# Two helices against an arginine-rich face of a DUF4307 domain

The target is a DUF4307 domain-containing protein from Janibacter, and the binder is an 86-residue, mostly helical minibinder.

Target sequence: MTSGAPQTEPDWDPEREEAQAEAHPDRGRRLWWGIGGLLVAVAAAMTIWYGVSATQGAVTSTDIGFERNGEREIVMIFDVTRPTGTALTCTVTAMDGNYARVGTKRQSVPASEESTTRVRSAVRTTTTAVTATVADCAAVD

Starting binder sequence: NHEEKDLLGLVSDVEEVVEEMMRKAEREPSRAARLAILMEAMDQAMELAYQILREARKLGNPELIREIRSRMEKLAIKIMERIAAQ

Structure prediction before any mutation:
């Protein structure tokens, strides 16, 4: 009985084959859910980051109106909304009927316990202005 | 005299706005944004300087005209120096 004796390694690796088979399907499914979970987490983090960045410097102004006061002055009336305790500087621009700049002013807005403050800013002009607007508001360092 | 005070007040108003714009530019991280702010400041300063000097000439006070011109020229030079430093 010589031909059947040289069995070197009856590699009955059902254990290895089963482990390989199990690892492939389960690993692919967990990888898919893991990748999906990571993508959702990244999207959420980016959404939070963009949302924080979009609201950073939450300083807004709303033009309420303007009143002409004499021939060379226009009073701009606007609301500013900012975090309480935040002082602002706003630039107010007066324009004539051709939208040429005829006056400009740096208006400071003091810090307040109220988040919204109505400001009246008298702007000197070179000639009669027909309108005024708030060009920009920013927090004071 | 009242009209002279109003024109000098207007020069001061322009100076304050331009100084604020230059401070805003210093806080901008982008070179393109800094240059855009400074160029807008120059445009606004030149437009208003022309109009203020035109009104000052109607008053006929050469000392007023000289003062306004000097202050607006200094302001324009300051803006140009900031633009060049970018």
């Amino acid at each position: 009985m010589t031909s059947g004796a040289p069995q070197t390694e009856p590699d009955w690796d059902p254990e290895r084959e089963e482990a390989q088979a199990e690892a492939h399907p389960d690993r692919g499914r967990r990888l898919w859910w893991g990748i999906g979970g990571l993508l959702v987490a990244v999207a959420a983090a980016m959404t939070i980051w963009y949302g924080v960045s979009a609201t950073q410097g939450a300083v807004t102004s709303t033009d309420i109106g303007f009143e002409r006061n004499g021939e060379r002055e226009i009073v701009m009336i606007f609301d500013v909304t900012r975090p309480t305790g935040t002082a602002l500087t706003c630039t107010v621009t007066a324009m004539d009927g051709n939208y040429a700049r005829v006056g400009t002013k740096r208006q400071s807005v003091p810090a307040s316990e109220e988040s919204t403050t109505r400001v009246r800013s008298a702007v000197r002009t070179t000639t009669t202005a027909v309108t005024a607007t708030v060009a920009d508001c920013a927090a004071v360092d | 005299n009242h009209e002279e005070k109003d024109l000098l007040g207007l020069v001061s108003d322009v100076e304050e706005v331009v100084e604020e714009m230059m401070r805003k530019a210093e806080r901008e991280p982008s070179r393109a944004a800094r240059l855009a702010i400074l160029m807008e400041a120059m445009d606004q300063a030149m437009e208003l300087a022309y109009q203020i000097l035109r009104e000052a000439r109607k008053l006929g006070n050469p000392e007023l005209i000289r003062e306004i011109r000097s202050r607006m020229e200094k302001l324009a030079i300051k803006i140009m120096e900031r633009i060049a430093a970018q």

Nobody has made or tested any binder described here; the structures are computed, and every effect on binding is a prediction.

The site is a strand surface with neighboring loops. It is rich in positive charge: target Arg72, Arg101, Arg106 and Arg124 all face the binder. Threonines lie between them, and the acidic Asp136 and Asp141 sit at one edge.

The binder lays two helices across this face. In helix 1, Leu10 packs on target Arg124, Thr125 and Thr126, Asp13 and Glu16 form salt bridges with Arg124 and Arg106, and Lys24 pairs with Asp136. In helix 2, Glu40, Asp43 and Glu47 surround target Arg101, Leu48 packs on Val102 and Thr104, and Glu55 pairs with Arg72. The starting design is the first current lead, and each candidate below is compared with the lead of its moment.

## Asp6Glu + Leu10Lys

The predicted effect of this pair is strongly negative, and the lead is unchanged. In the lead, Asp6 only grazes target Arg124, while Leu10 packs on Arg124, Thr125 and Thr126. The model finds no reliable placement for the candidate, so its new contacts cannot be read. A likely factor is Lys10, which puts a positive charge where a greasy side chain had packed beside an arginine.

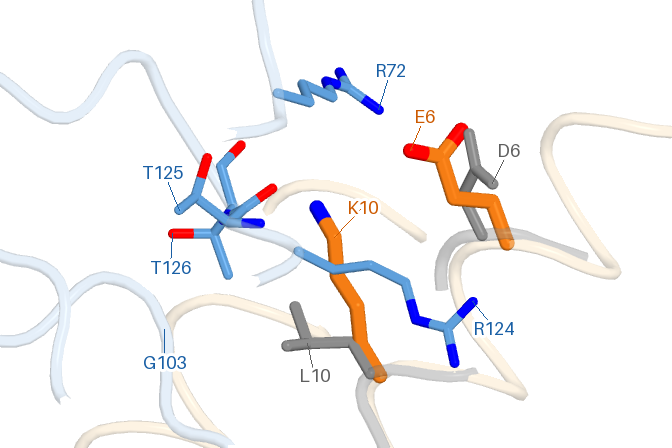
Leu10Lys and Asp6Glu, with the variant laid onto the earlier design's pose: old side chains gray, new ones orange, and target Arg72, Gly103, Arg124, Thr125 and Thr126 blue. These views use one predicted model apiece and draw its polar contacts as dashes; the discussion ignores those that don't recur across predictions.

## Glu47Trp + Gln51Asn

Computed binding goes down sharply, so neither swap is kept. Glu47 holds target Arg101 through a salt bridge, packing and a hydrogen bond to its backbone; Trp47 makes no lasting contact with the target. Asn51 keeps the hydrogen bond to the backbone of Arg101 and the packing on Thr126, but loses the hydrogen bond to Thr126. The loss of Glu47's charge beside an arginine probably matters, though the pair does not isolate it.

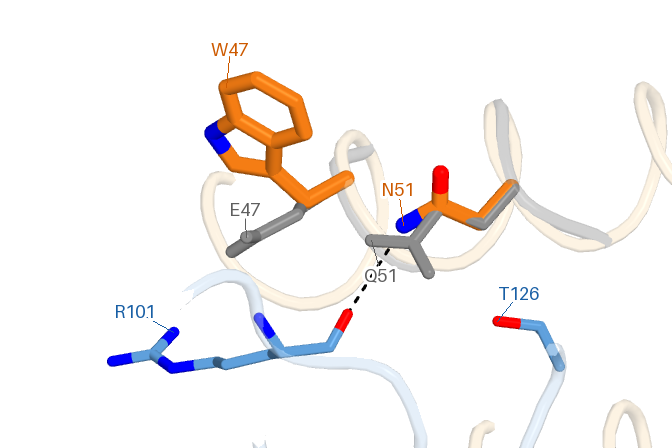
Gln51Asn and Glu47Trp, with the old binder laid onto the new pose, and target Arg101 and Thr126.

## Lys24Arg + Gln44Ala

The predicted effect is positive, and both swaps enter the lead. Arg24 keeps the salt bridge with target Asp136 and adds a hydrogen bond to the backbone of Thr89 and packing on Ala138. Ala44 gives up Gln44's contacts with Thr104 but still packs on Arg101. Nearby, Glu47 now reaches Ala100 and Leu48 reaches Gly103, while Gln51 loses its hydrogen bonds. Arginine's larger charged group may explain the richer contacts at position 24; the share due to Ala44 is unknown.

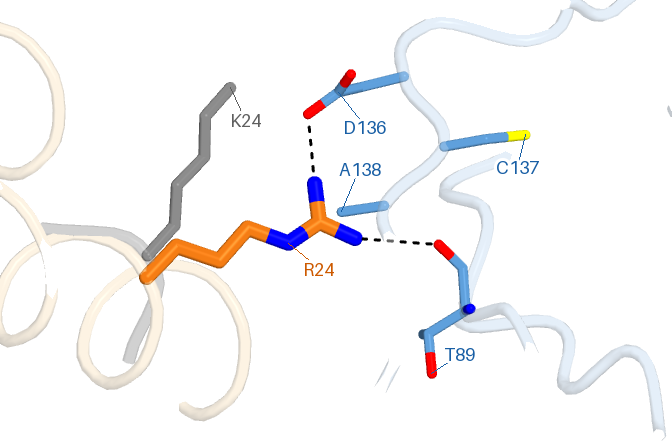
Lys24Arg, with target Thr89, Asp136, Cys137 and Ala138.

## Gly9Asp + Leu10Glu

This candidate falls far behind in predicted binding, and the lead stays. Gly9 offers a backbone hydrogen bond to target Arg124, and Leu10 packs on Arg124, Thr125 and Thr126. With both residues acidic, the complex is no longer modelled with confidence. Opposite charge near Arg124 is evidently not enough here; the likelier problem is a charged group replacing Leu10's nonpolar packing, although Gly9Asp may contribute.

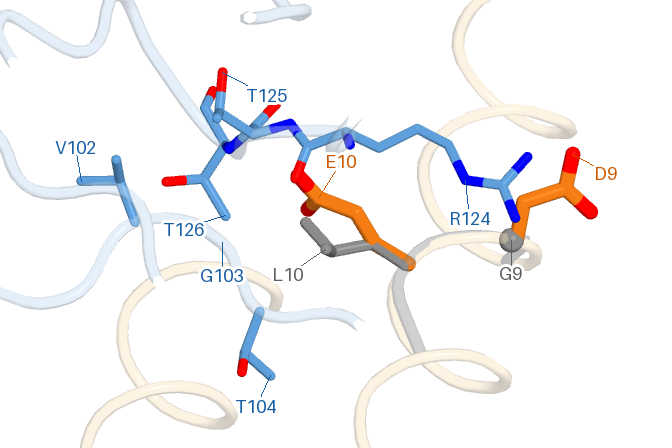
Leu10Glu and Gly9Asp, with the variant laid onto the earlier design's pose, and target Val102, Gly103, Thr104, Arg124, Thr125 and Thr126.

## Glu20Met + Glu55Lys

Together these swaps have a strongly negative predicted effect and are dropped. Met20 still packs on target Thr89 and Arg106, just as Glu20 did, but without the negative charge. At the other site, Glu55 had a salt bridge with Arg72; Lys55 instead brings like charge close to it, while hydrogen bonding to the backbone of Thr126. That repulsion is a plausible cause, with the lost charge at position 20 a possible second.

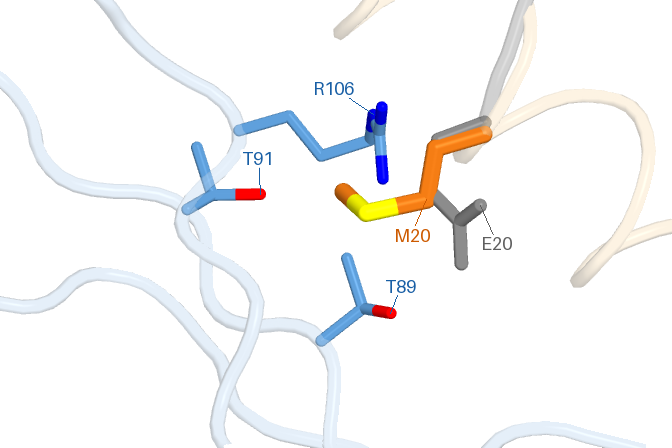
Glu20Met, with target Thr89, Thr91 and Arg106.

## Asp13Val + Arg27Val

Computed binding drops by a wide margin, and the lead carries on unaltered. Asp13 forms a salt bridge with target Arg124, whereas Arg27 in this lead merely brushes Ala139. The candidate has no trustworthy pose. Valine cannot pair with Arg124, so the change at position 13 is the more obvious suspect, but the two were not separated.

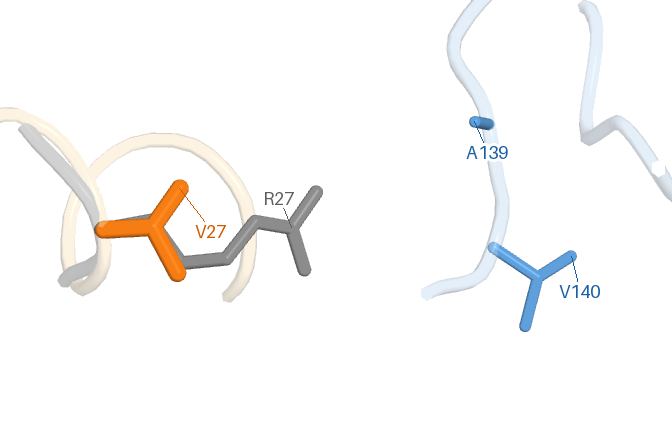
Arg27Val, with the variant laid onto the earlier design's pose, and target Ala139 and Val140.

## Arg24Met + Glu47Thr

The predicted effect is again strongly negative, and neither swap is carried forward. Arg24 bonds to the backbone of target Thr89, pairs with Asp136 and packs on Ala138; Glu47 grips Arg101 and packs on Ala100. Both swaps replace a charged residue with a neutral one, and the model cannot place the result. Losing Glu47's pairing with Arg101 may weigh heavily, but the contacts do not divide the blame.

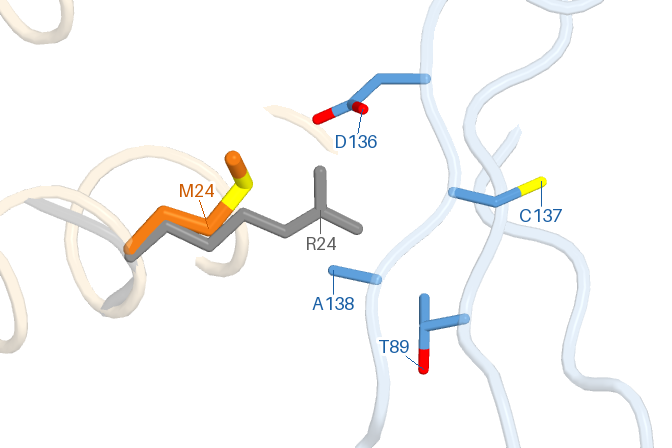
Arg24Met, with the variant laid onto the earlier design's pose, and target Thr89, Asp136, Cys137 and Ala138.

## Glu16Ile + Glu20Arg

Here too, computed binding goes down steeply and the lead holds. Both original glutamates face target Arg106: Glu16 through a salt bridge, Glu20 through packing that also includes Thr89. No dependable pose emerges for the candidate. Arg20 would place positive charge near Arg106 just as Ile16 removes the negative charge there, a plausible double penalty.

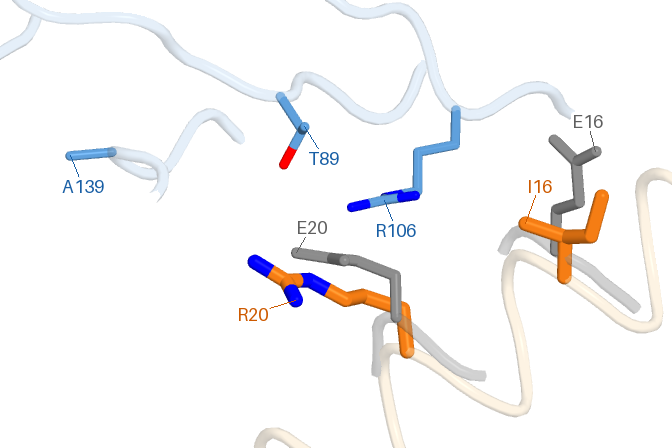
Glu20Arg and Glu16Ile, with target Thr89, Arg106 and Ala139.

## Glu16Leu + Glu55Asn

The predicted effect is negative, though less severe than a collapse, and the lead remains. Leu16 packs on target Arg106 but cannot form Glu16's salt bridge. Asn55 keeps packing on Thr126 and gains a hydrogen bond to its backbone, yet loses the salt bridge with Arg72. Trading charge pairs for neutral contacts beside arginines is the probable cost.

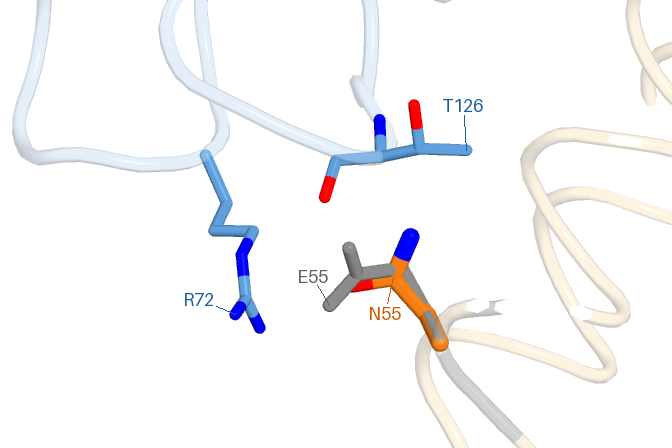
Glu55Asn, with the old binder laid onto the new pose, and target Arg72 and Thr126.

## Asp6Leu + Gln51Asn

Computed binding goes up, and both swaps join the lead. Asp6 hardly met target Arg124; Leu6 packs on both Arg72 and Arg124. Asn51 keeps Gln51's packing on Thr126 and adds a hydrogen bond to the backbone of Arg101. Leucine's larger nonpolar surface probably helps at position 6, but the gain belongs to the pair. Asn51 also featured in the failed pairing with Trp47, so that failure need not be blamed on it.

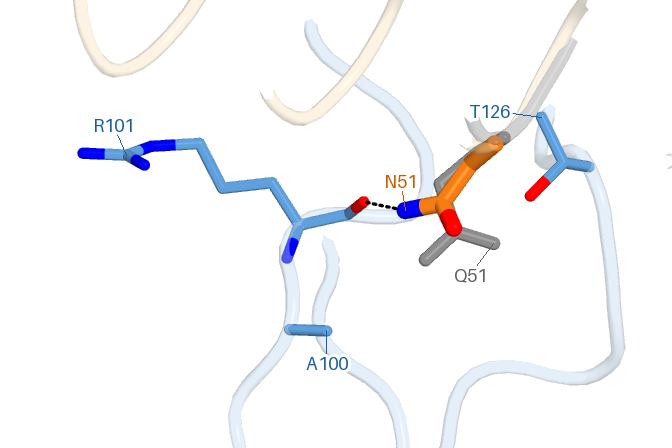
Gln51Asn, with target Ala100, Arg101 and Thr126.

## Val14Arg + Arg24Gln

The predicted effect is strongly negative, and the lead stands. Val14 lightly touches target Thr104, while Arg24 contacts Thr89, Asp136 and Ala138. The candidate's pose is too uncertain to show what replaces them. Arg14 adds positive charge to a face already crowded with it, and Gln24 cannot form the salt bridge with Asp136; either could contribute.

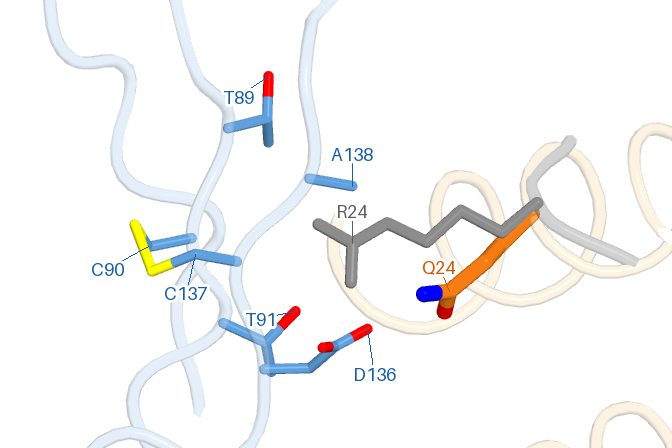
Arg24Gln, with the variant laid onto the earlier design's pose, and target Thr89, Cys90, Thr91, Asp136, Cys137 and Ala138.

## Leu10Ile + Asn51Ser

This pair has a positive predicted effect, and both swaps are carried forward. Ile10 packs on the same target residues as Leu10: Arg124, Thr125 and Thr126. Ser51 exchanges Asn51's hydrogen bond to the backbone of Arg101 for one to Thr126, where it still packs, and Glu55 now also packs on Thr127. The contacts shift only modestly and do not show which swap brings the gain.

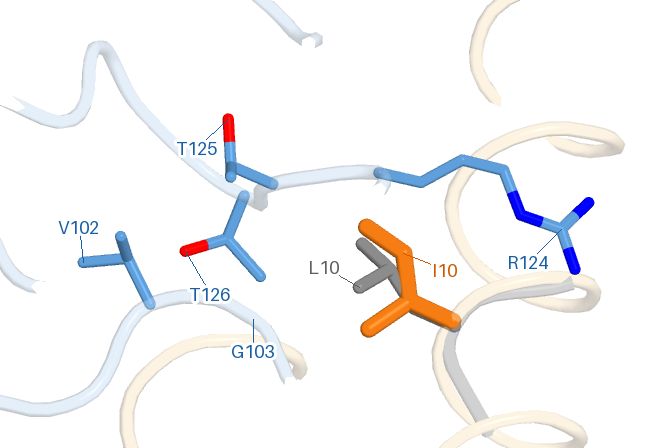
Leu10Ile, with target Val102, Gly103, Arg124, Thr125 and Thr126.

## Arg24Trp + Leu48Thr

Computed binding falls heavily, and the lead is kept. Trp24 still packs on target Asp136 and Ala138 but loses the salt bridge and the hydrogen bond to Thr89. Thr48 only skims Arg101, where Leu48 had packed across Arg101, Val102, Gly103 and Thr104. Contacts by Glu16, Val17 and Ser51 weaken too, despite new ones from Leu7 and Arg27. Threonine's smaller nonpolar surface is one likely reason.

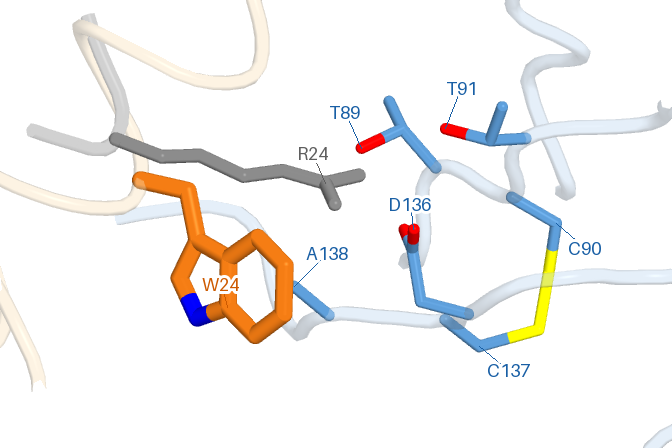
Arg24Trp, with target Thr89, Cys90, Thr91, Asp136, Cys137 and Ala138.

## Ile10Lys + Glu55Phe

The predicted effect is strongly negative, so the lead does not move. Ile10 packs on target Arg124, Thr125 and Thr126; Glu55 pairs with Arg72 and packs on Thr126 and Thr127. The model offers no convincing pose once both change. Lys10 again brings charge into a nonpolar contact, and Phe55 cannot replace the salt bridge, so both are suspects.

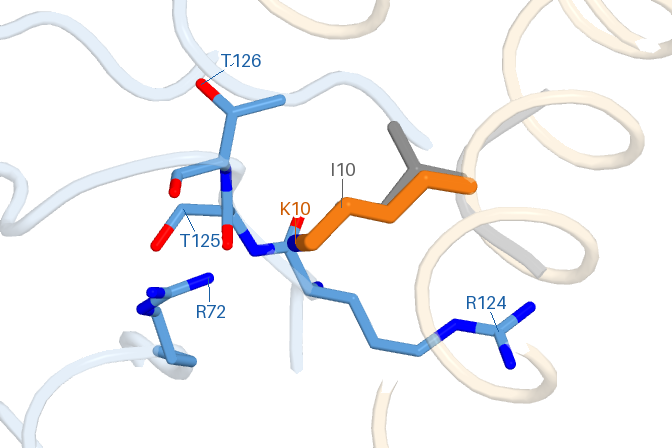
Ile10Lys, with the variant laid onto the earlier design's pose, and target Arg72, Arg124, Thr125 and Thr126.

## Gly9Arg + Leu48Pro

Computed binding goes down greatly, and both swaps are discarded. Arg9 packs on target Arg124 but sets like charge against it, replacing Gly9's backbone hydrogen bond. Pro48 scarcely meets Arg101 and loses the rest of Leu48's packing. Contacts from Glu16, Asp43 and Ala44 disappear as well. Proline fits poorly inside a helix, which may explain the wider disruption, alongside the charge clash at position 9.

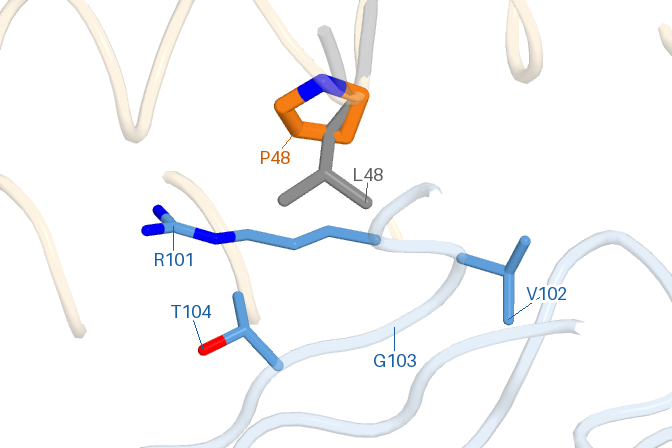
Leu48Pro, with target Arg101, Val102, Gly103 and Thr104.

## Asp13Leu + Glu20Asn

The predicted effect is strongly negative, and the lead persists. Asp13 forms a salt bridge with target Arg124, and Glu20 packs on Thr89 and Arg106. Both swaps remove negative charge facing arginines, which probably explains much of the loss, but without a settled pose their shares stay unknown.

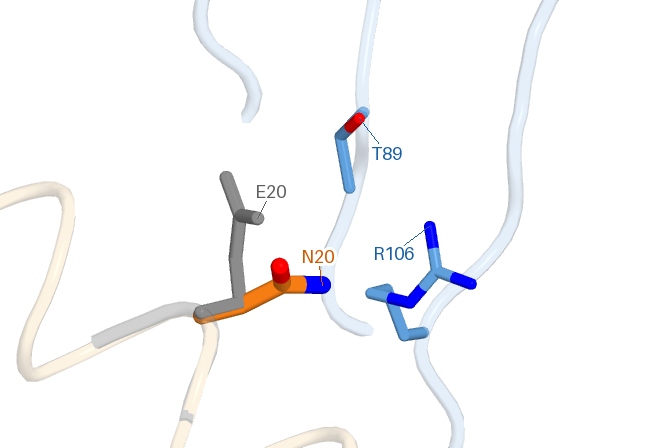
Glu20Asn, with the variant laid onto the earlier design's pose, and target Thr89 and Arg106.

## Glu3Asp + Arg24Leu

Computed binding stays about level, and the lead is retained. Asp3 makes no lasting contact, so Glu3's salt bridge with target Arg72 goes. Leu24 keeps only the packing on Ala138, and Glu16 loses its salt bridge with Arg106. The one gain is a hydrogen bond from Arg27 to the backbone of Ala139. These contacts would suggest a loss; they do not explain the level result.

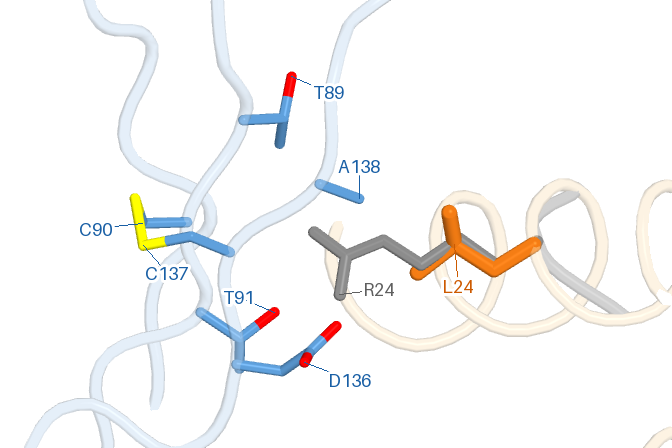
Arg24Leu, with target Thr89, Cys90, Thr91, Asp136, Cys137 and Ala138.

## Leu6Lys + Glu20Lys

The predicted effect is strongly negative, and neither swap is adopted. Leu6 packs on target Arg72 and Arg124, and Glu20 on Thr89 and Arg106. Both lysines would bring positive charge toward arginines, a likely source of repulsion, and the model reaches no firm pose.

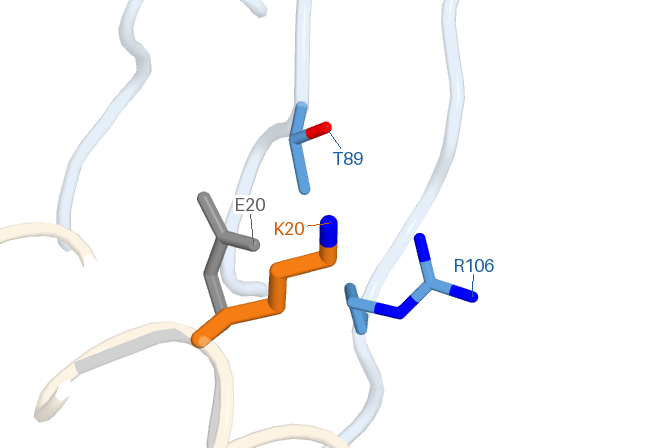
Glu20Lys, with the variant laid onto the earlier design's pose, and target Thr89 and Arg106.

## The final design

The best design overall is the lead set by Leu10Ile + Asn51Ser. Relative to the start it carries Asp6Leu, Leu10Ile, Lys24Arg, Gln44Ala and Gln51Ser, and its predicted binding is far better.

Final binder sequence: NHEEKLLLGIVSDVEEVVEEMMRRAEREPSRAARLAILMEAMDAAMELAYSILREARKLGNPELIREIRSRMEKLAIKIMERIAAQ

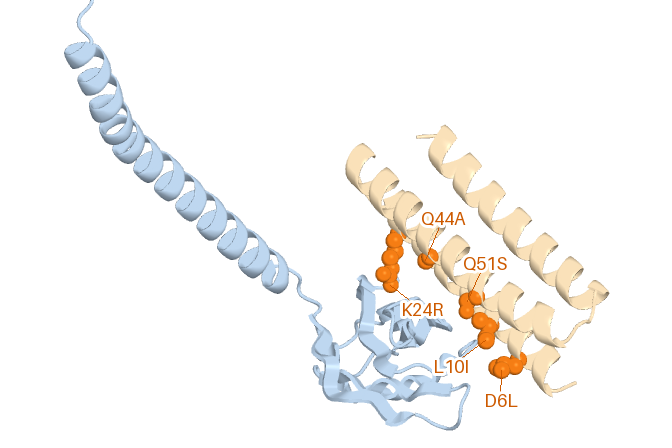
The whole final complex, with the target pale blue, the binder pale orange, and the side chains that differ from the start shown as orange spheres.

## What this target wants from a binder

The predictions favor negative charge facing the target's arginines. Asp13 serves Arg124, Glu16 and Glu20 face Arg106, Glu47 holds Arg101, and Glu55 holds Arg72. Every swap tried at these positions belongs to a losing pair, whether the replacement is neutral or positive. Since partners always changed too, the pattern is firmer than any single case, and Glu16's salt bridge can vanish without a predicted loss.

Nonpolar side chains are favored at positions 6, 10 and 48. Leucine at 6 and isoleucine at 10 appear in winning pairs, while charged replacements at 10 consistently accompany large predicted losses. Leu48 packs along target residues Arg101 to Thr104, and neither threonine nor proline keeps that packing.

Position 51 suits a small polar residue that can reach Thr126: serine is in the final design, and asparagine also served in a winning pair. Gly9 is best left alone, as both charged replacements appear in failed pairs.

Position 24 calls for the most caution. Arginine accompanies a gain and makes good use of Asp136, but leucine comes out level in its pair, while methionine, glutamine and tryptophan sit in losing ones. Arginine is a sound choice there, not a proven requirement.

Above all, avoid adding positive charge near Arg72, Arg106 or Arg124, and avoid putting any charge at position 10.